Tuning a minibinder against a bacterial HIT family protein

The target is a bacterial protein of the HIT (histidine triad) family, and the sequence used may be one domain of it.

Target: MAKHQDQCVICEQIRACREERHVGLIAELDSGFAVLGEHQLFRGYSVLLCKEPATELHELSASMRETYLREMSQLAEAVARVVRPHKLNYECLGNVVHHLHFHVFPRQLSDPDPKSPVWGQIPSGDALAHWKVNRERDGVLACEIAGALREVRAGK

Starting binder, 94 residues: GVSEEELEEEERALREFYETFREFRRLARAGELDRDELYDYYDKLRWQMVPAIILLKAWEREDPEAREEAERRIRAVNETADEFLELFIEALRR

Modelled complex:
Amino acid sequence: MAKHQDQCVICEQIRACREERHVGLIAELDSGFAVLGEHQLFRGYSVLLCKEPATELHELSASMRETYLREMSQLAEAVARVVRPHKLNYECLGNVVHHLHFHVFPRQLSDPDPKSPVWGQIPSGDALAHWKVNRERDGVLACEIAGALREVRAGK
Amino acid sequence: GVSEEELEEEERALREFYETFREFRRLARAGELDRDELYDYYDKLRWQMVPAIILLKAWEREDPEAREEAERRIRAVNETADEFLELFIEALRR
């Protein structure tokens, strides 16, 4: 099994969340932090960062694993309420960054290739510059998702 | 490399991008866009711009004779994107 990495960007993001300096912070949950993804090419793209440095779901205690998966689904529902996508993609691959994290990608029929996985559609480098997550532009979206998430978690 | 056909297609896409932006700018300044319409323009302009920038950067990198023209087009798109995002943020905060 792949090991947790010494230079882990998820751990760095969690620290930024705890220090309230994460640009895309949505909310702290019991199992993790909900944040906007690093780019907003897929508007509302969000990530549930796992607080524990586990690399697989089965490494979590049964209670924490159930909480983490439930909170991922709650985040996904909140994102769907705000963004109103055609479909969500729920992705937990972890091949590059091993620390457990779930991506929630909103997919729209108007996207250029809506039936293909997102990863081949994300450019590298400077082509992404304007769409990197940005507090001034994306803070409204993060707040809206946080509000929807509170409603979802309250059973509303 | 970037083919002549790919460049012609992207030039057409860029003209459509600029036309869409001018429509957006007029409506946003007139206060005629609601939240859903603002995000429709956001989504549309993003997907007109991103493939164009990718192609222009490949052209810039692969053709030394194209470098100045590619840089000029990339700069124009980026400047338009800057203006779009400023207007978008202002309209969204209403």
């Amino acid at each position: 099994m792949a090991k947790h990495q010494d230079q882990c960007v998820i751990c760095e993001q969690i620290r930024a969340c705890r220090e309230e300096r994460h640009v895309g912070l949505i909310a702290e949950l019991d199992s993790g932090f909900a944040v906007l993804g690093e780019h907003q090419l897929f508007r509302g793209y969000s990530v549930l960062l796992c607080k524990e440095p586990a690399t697989e779901l089965h490494e979590l205690s049964a209670s924490m694993r159930e909480t983490y998966l439930r909170e991922m689904s709650q985040l996904a529902e909140a994102v769907a309420r705000v963004v109103r996508p055609h479909k969500l993609n729920y992705e937990c691959l972890g091949n590059v960054v091993h620390h457990l994290h779930f991506h929630v990608f909103p997919r729209q029929l108007s996207d250029p290739d809506p039936k293909s996985p997102v990863w081949g559609q994300i450019p590298s480098g400077d082509a992404l510059a304007h769409w990197k997550v940005n507090r001034e532009r994306d803070g409204v979206l993060a707040c809206e998702i946080a509000g929807a998430l509170r409603e979802v978690r309250a059973g509303k | 490399g970037v083919s002549e056909e790919e460049l012609e297609e992207e030039e057409r896409a860029l003209r459509e991008f600029y036309e869409t932006f001018r429509e957006f700018r007029r409506l946003a300044r007139a206060g005629e866009l609601d939240r859903d319409e603002l995000y429709d323009y956001y989504d549309k302009l993003r997907w007109q711009m991103v493939p164009a920038i990718i192609l222009l950067k490949a052209w810039e990198r692969e053709d030394p004779e194209a470098r100045e023209e590619a840089e000029r087009r990339i700069r124009a798109v980026n400047e338009t994107a800057d203006e779009f995002l400023e207007l978008f943020i202002e309209a969204l905060r209403r």

The target's site combines loop residues, including Gln40 to Arg43, Arg84, Asp111, Pro112 and Pro123, with helical ones, including Asp126, Ala127, His130, Trp131, Glu136, Arg137, Val140 and Glu144. The binder meets it with its second and third helices. All structures and binding effects here are predictions, not measurements, and may be mistaken.

Each step mutates the running best, initially the starting binder, and is compared with it. Mutated residues always belong to the binder.

Step 1 puts leucine in place of Asn78, a third-helix residue that rests against the target's His130 and makes a backbone hydrogen bond with it. When introduced into this binder, leucine is predicted to impair binding, so it is dropped. It keeps both interactions and reaches the target's Asp126, while binder Leu85 loses touch with target Arg137. A greasy side chain may be a poor neighbor for that aspartate.

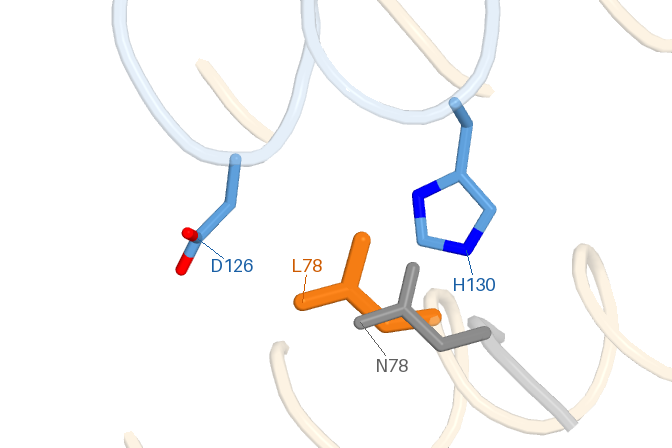
Leucine in place of Asn78 near Asp126 and His130, with the old side chain gray, the new one orange and target residues blue. Each close-up shows one of several predicted models, with close polar atoms joined by dashes; some don't hold up in repeat predictions, and the text doesn't count them.

Step 2 tries glycine in place of Arg35, on the second helix, which forms a salt bridge with the target's Glu144 but lies near its like-charged Arg84. In the model, glycine appears to impair binding severely, and Arg35 stays. The variant cannot be placed reliably on the target. Losing the salt bridge is a plausible cause, and glycine also tends to destabilize helices.

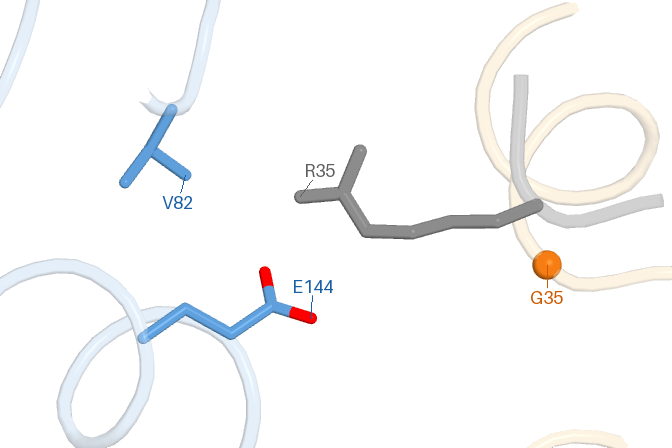
Glycine in place of Arg35, with the target's Val82 and Glu144.

Step 3 is asparagine in place of Arg93, which ends the third helix with a salt bridge to the target's Glu136. For this mutation, predicted binding is steady, and the running best is unchanged. Asparagine only grazes Glu136 and Val140, while binder Tyr42 gains a hydrogen bond to the backbone of target Gln40. The bridge seems dispensable, as exposed ion pairs often are.

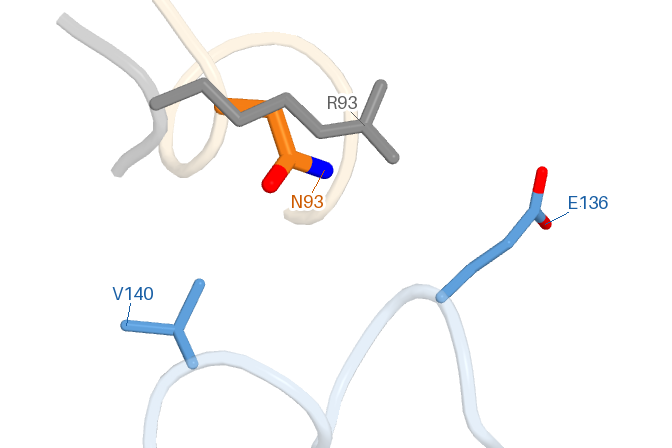
Asparagine in place of Arg93, with the target's Glu136 and Val140.

Step 4 combines isoleucine in place of Trp47 with phenylalanine in place of Met49, both on the second helix. Trp47 lies against the target's Leu41, Phe42 and Pro112 and hydrogen-bonds to Asp111, while Met49 touches His130 and Trp131. With both introduced, computed affinity falls sharply, and neither is kept. No dependable binding arrangement emerges. Isoleucine may cover too little of the loops, or phenylalanine may crowd the target's rings, but the effects cannot be separated.

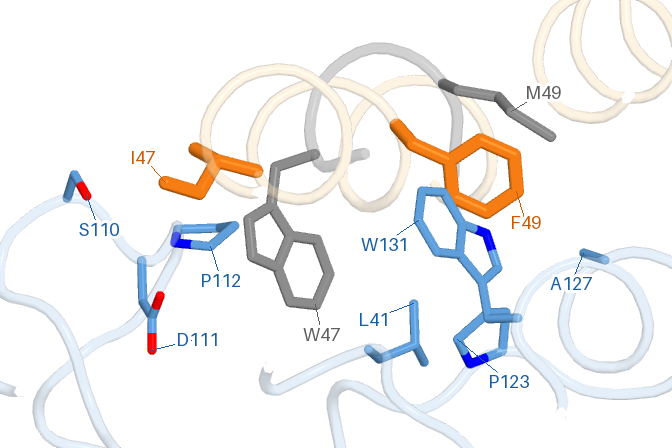
Isoleucine in place of Trp47 and phenylalanine in place of Met49, with target residues including Leu41, Asp111, Pro112 and Trp131.

Step 5 brings arginine in place of Tyr42 and threonine in place of Ala81. Tyr42, on the second helix, contacts the target's Arg43, Trp131 and Arg137, and Ala81, on the third, touches His130. With these installed, the design is expected to prove a far inferior binder, so both are discarded. Its position on the target becomes uncertain. An arginine between target arginines could be repelled, though the branched threonine may also fit badly.

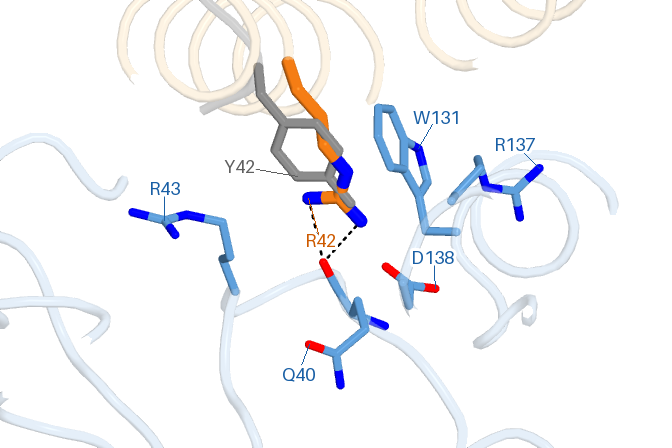
Arginine in place of Tyr42, with target residues including Arg43, Trp131 and Arg137.

Step 6 puts alanine in place of Arg46, a second-helix residue that touches the target's Leu41 and Trp131 and hydrogen-bonds to the Leu41 backbone. The change seems to help predicted binding greatly, and this becomes the running best. Alanine retains only the Trp131 contact. Binder Tyr42 gains the hydrogen bond to Gln40, while Trp47 loses its bond to Asp111. The contacts alone don't explain so large a gain, but a long, charged side chain may have been costly to bury here.

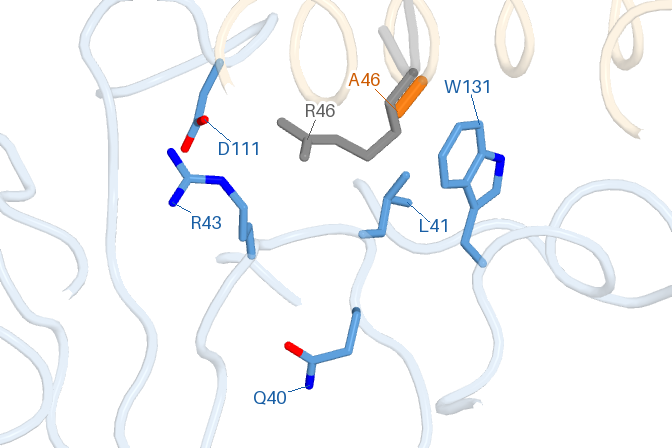
Alanine in place of Arg46, with target residues including Gln40, Leu41 and Trp131.

Step 7 tries lysine in place of Ala58, a second-helix position with no consistent target contact. When introduced, lysine has essentially no effect on modelled binding, and it is not carried forward. It finds no lasting partner either, so it probably just sits in solvent.

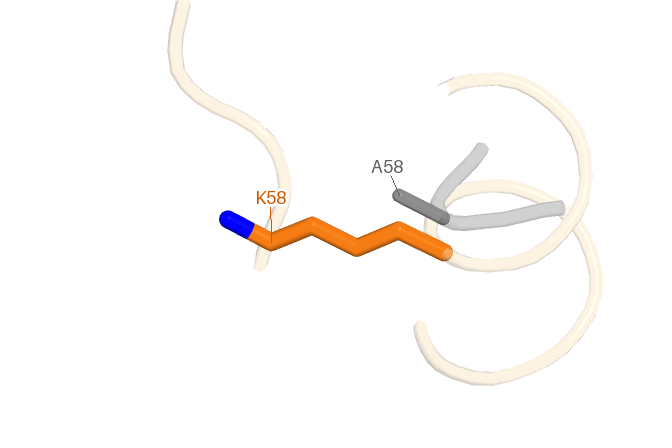
Lysine in place of Ala58, with no target residue close enough to be drawn.

Step 8 is tyrosine in place of Ile89, which sits on the third helix against the target's Glu136 and Arg137. Tyrosine appears to impair predicted binding badly and is rejected. It hydrogen-bonds to Arg137, including its backbone, but leaves Glu136, and binder Phe88 loses contact with Arg137. The new bonds apparently cannot make up for a bulky ring disturbing the local fit.

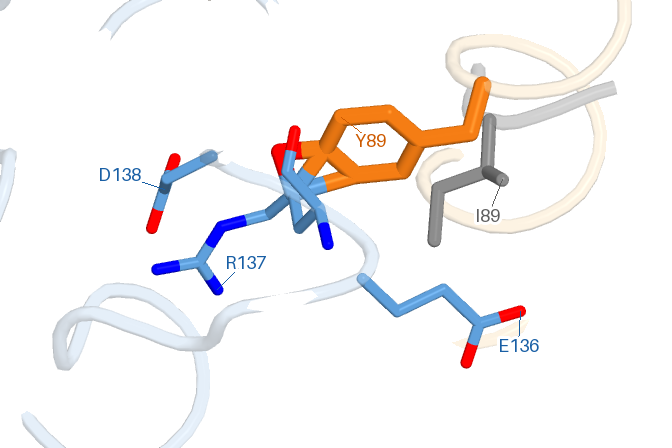
Tyrosine in place of Ile89, with the target's Glu136, Arg137 and Asp138.

Step 9 puts arginine in place of Ile89, the same residue beside target Glu136 and Arg137. For arginine, computed binding is lower, so isoleucine remains. Arginine touches both target residues, but binder Arg93 loses its salt bridge to Glu136. Since that bridge looked expendable in step 3, the likelier reading is that this spot prefers a compact hydrophobic side chain to either larger replacement.

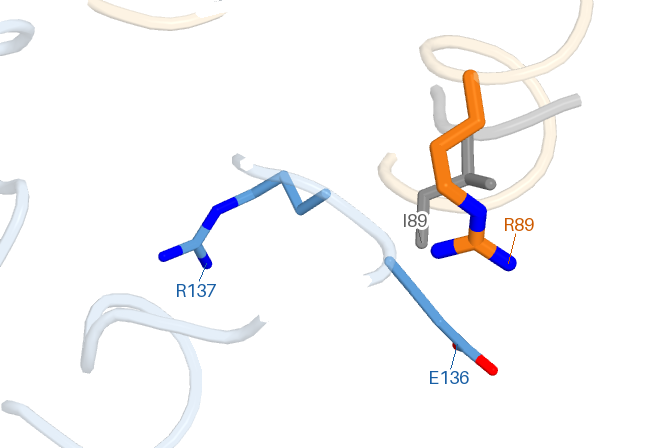
Arginine in place of Ile89, with the target's Glu136 and Arg137.

Step 10 introduces glutamine in place of Asn78, whose partner is the target's His130. With glutamine introduced, predicted affinity rises, and this variant takes over as the running best. The His130 contact and backbone hydrogen bond persist, and binder Ile53 now reaches target Asp126. Glutamine offers extra length while staying polar, unlike leucine, which may let the helices settle more comfortably.

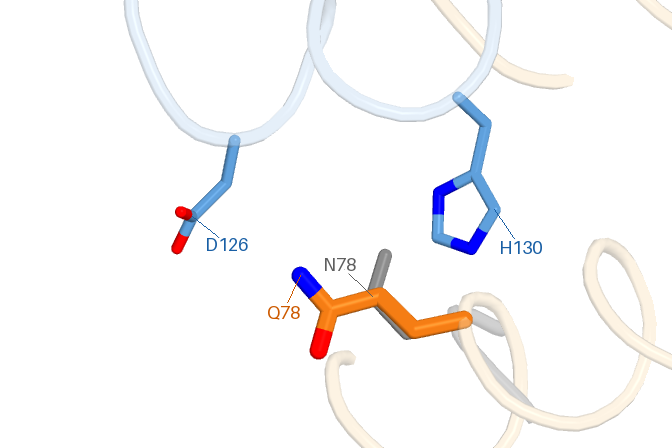
Glutamine in place of Asn78, with the target's Asp126 and His130.

Step 11 is leucine in place of Ala81, which touches the target's His130. With leucine installed, the design is predicted to be an inferior binder, and the running best stands. Leucine still meets His130, but binder Met49 loses that contact and Ile53 loses Asp126. This suggests that leucine and methionine compete for the same space.

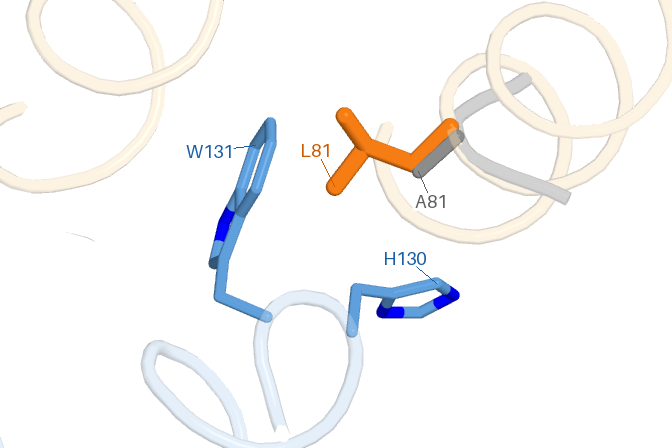
Leucine in place of Ala81, with the target's His130 and Trp131.

Step 12 pairs serine in place of Met49 with leucine in place of Ala81. Both old residues touch the target's His130, and Met49 also touches Trp131. The double change seems to help modelled binding, and both mutations enter the running best. Serine hydrogen-bonds to Trp131, and leucine now lies against both target rings. Compared with step 11, the only difference is serine, which probably makes room for leucine. Serine alone is untested, so the gain over the previous running best belongs to the pair.

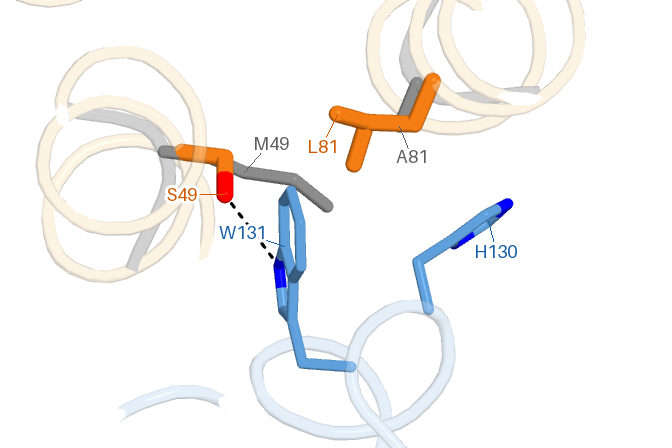
Serine in place of Met49 and leucine in place of Ala81, with the target's His130 and Trp131.

Step 13 tries lysine in place of Arg35, which pairs with the target's Glu144 near Arg84. When introduced, lysine leaves predicted binding about the same, and arginine is retained. Lysine preserves the salt bridge and avoids the close approach to Arg84. Set beside the glycine result, this suggests that either long, positive side chain will serve.

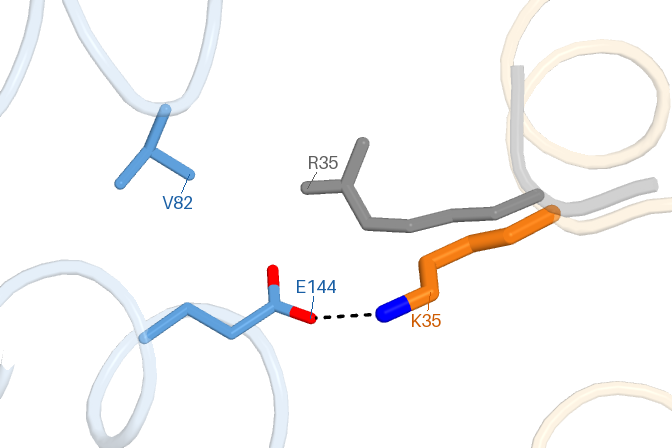
Lysine in place of Arg35, with the target's Val82 and Glu144.

Step 14 combines phenylalanine in place of Trp47 with glutamine in place of Leu81. Trp47 covers the target's Leu41, Phe42 and Pro112, and Leu81 covers His130 and Trp131. The pair appears to impair computed binding heavily and is set aside. The model finds no convincing placement for it. Both mutations give up hydrophobic surface, so either could be responsible.

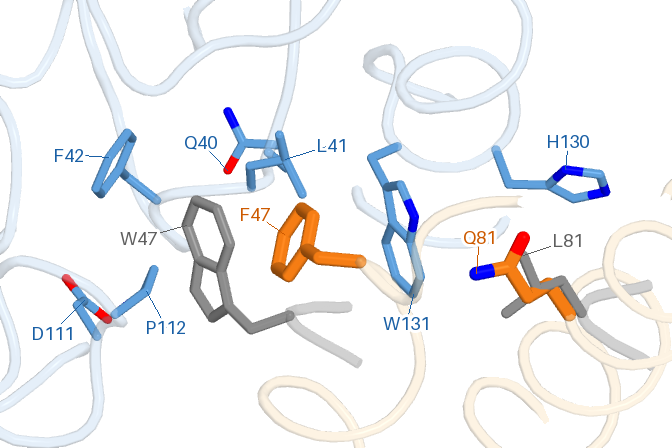
Phenylalanine in place of Trp47 and glutamine in place of Leu81, laid onto the earlier design's pose, with target residues including Leu41, Phe42, His130 and Trp131.

Step 15 puts alanine in place of Ile53, a second-helix residue resting on the target's Asp126 and Ala127. For alanine, predicted binding is much lower, so Ile53 stays. Alanine only brushes Ala127, probably leaving a gap that isoleucine had filled.

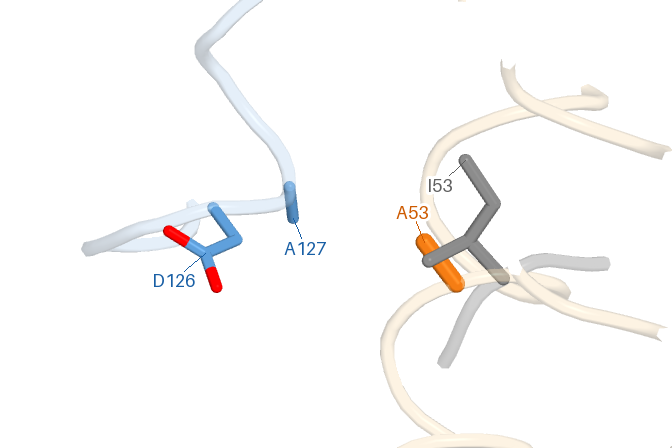
Alanine in place of Ile53, with the target's Asp126 and Ala127.

Step 16 brings glutamate in place of Gln78 and glycine in place of Phe84, both on the third helix. Gln78 contacts the target's His130, with a backbone hydrogen bond, and Phe84 touches Trp131. With both introduced, expected affinity falls steeply, and neither is adopted. Glutamate loses His130 and sits near the like-charged Asp126, while glycine makes no stable contact. Repulsion, lost aromatic packing and a weakened helix could all contribute.

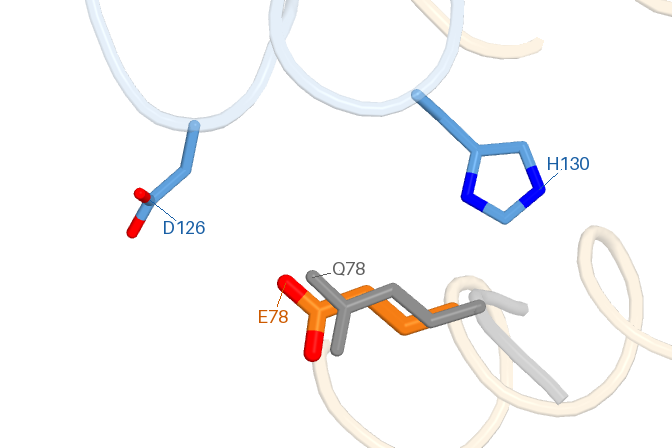
Glutamate in place of Gln78, with the target's Asp126 and His130.

The overall best is the step 12 design, carrying Ala46, Ser49, Gln78 and Leu81. It is predicted to bind far better than the start, with a confidently modelled interface.

Final binder: GVSEEELEEEERALREFYETFREFRRLARAGELDRDELYDYYDKLAWQSVPAIILLKAWEREDPEAREEAERRIRAVQETLDEFLELFIEALRR

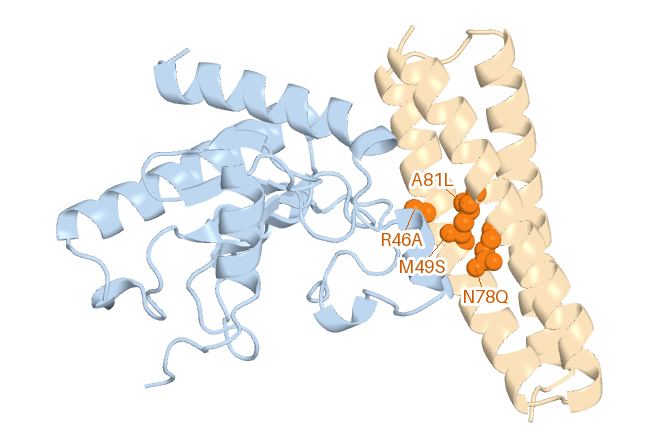
The whole final complex, with the target pale blue, the binder pale orange and side chains that differ from the start as orange spheres.

The predictions favor a close, uncharged fit around the target's His130 and Trp131. On the binder, that means a small residue at 46, a neutral amide with glutamine's reach at 78, and serine at 49 paired with leucine at 81. They also favor isoleucine at 53 against target Asp126 and Ala127, isoleucine at 89 against Glu136 and Arg137, and arginine or lysine at 35 facing Glu144. Binder Tyr42, Trp47 and Phe84 look worth keeping, although each was only changed alongside another mutation. Positions 58 and 93 appear tolerant.

The models argue against arginine at 46, leucine at 78, leucine at 81 while Met49 remains, shrinking Ile53, enlarging Ile89 and glycine at 35. A negative charge facing the target's Asp126 is also suspect. At this site, predicted binding seems to depend more on side chains fitting the available space than on adding hydrogen bonds.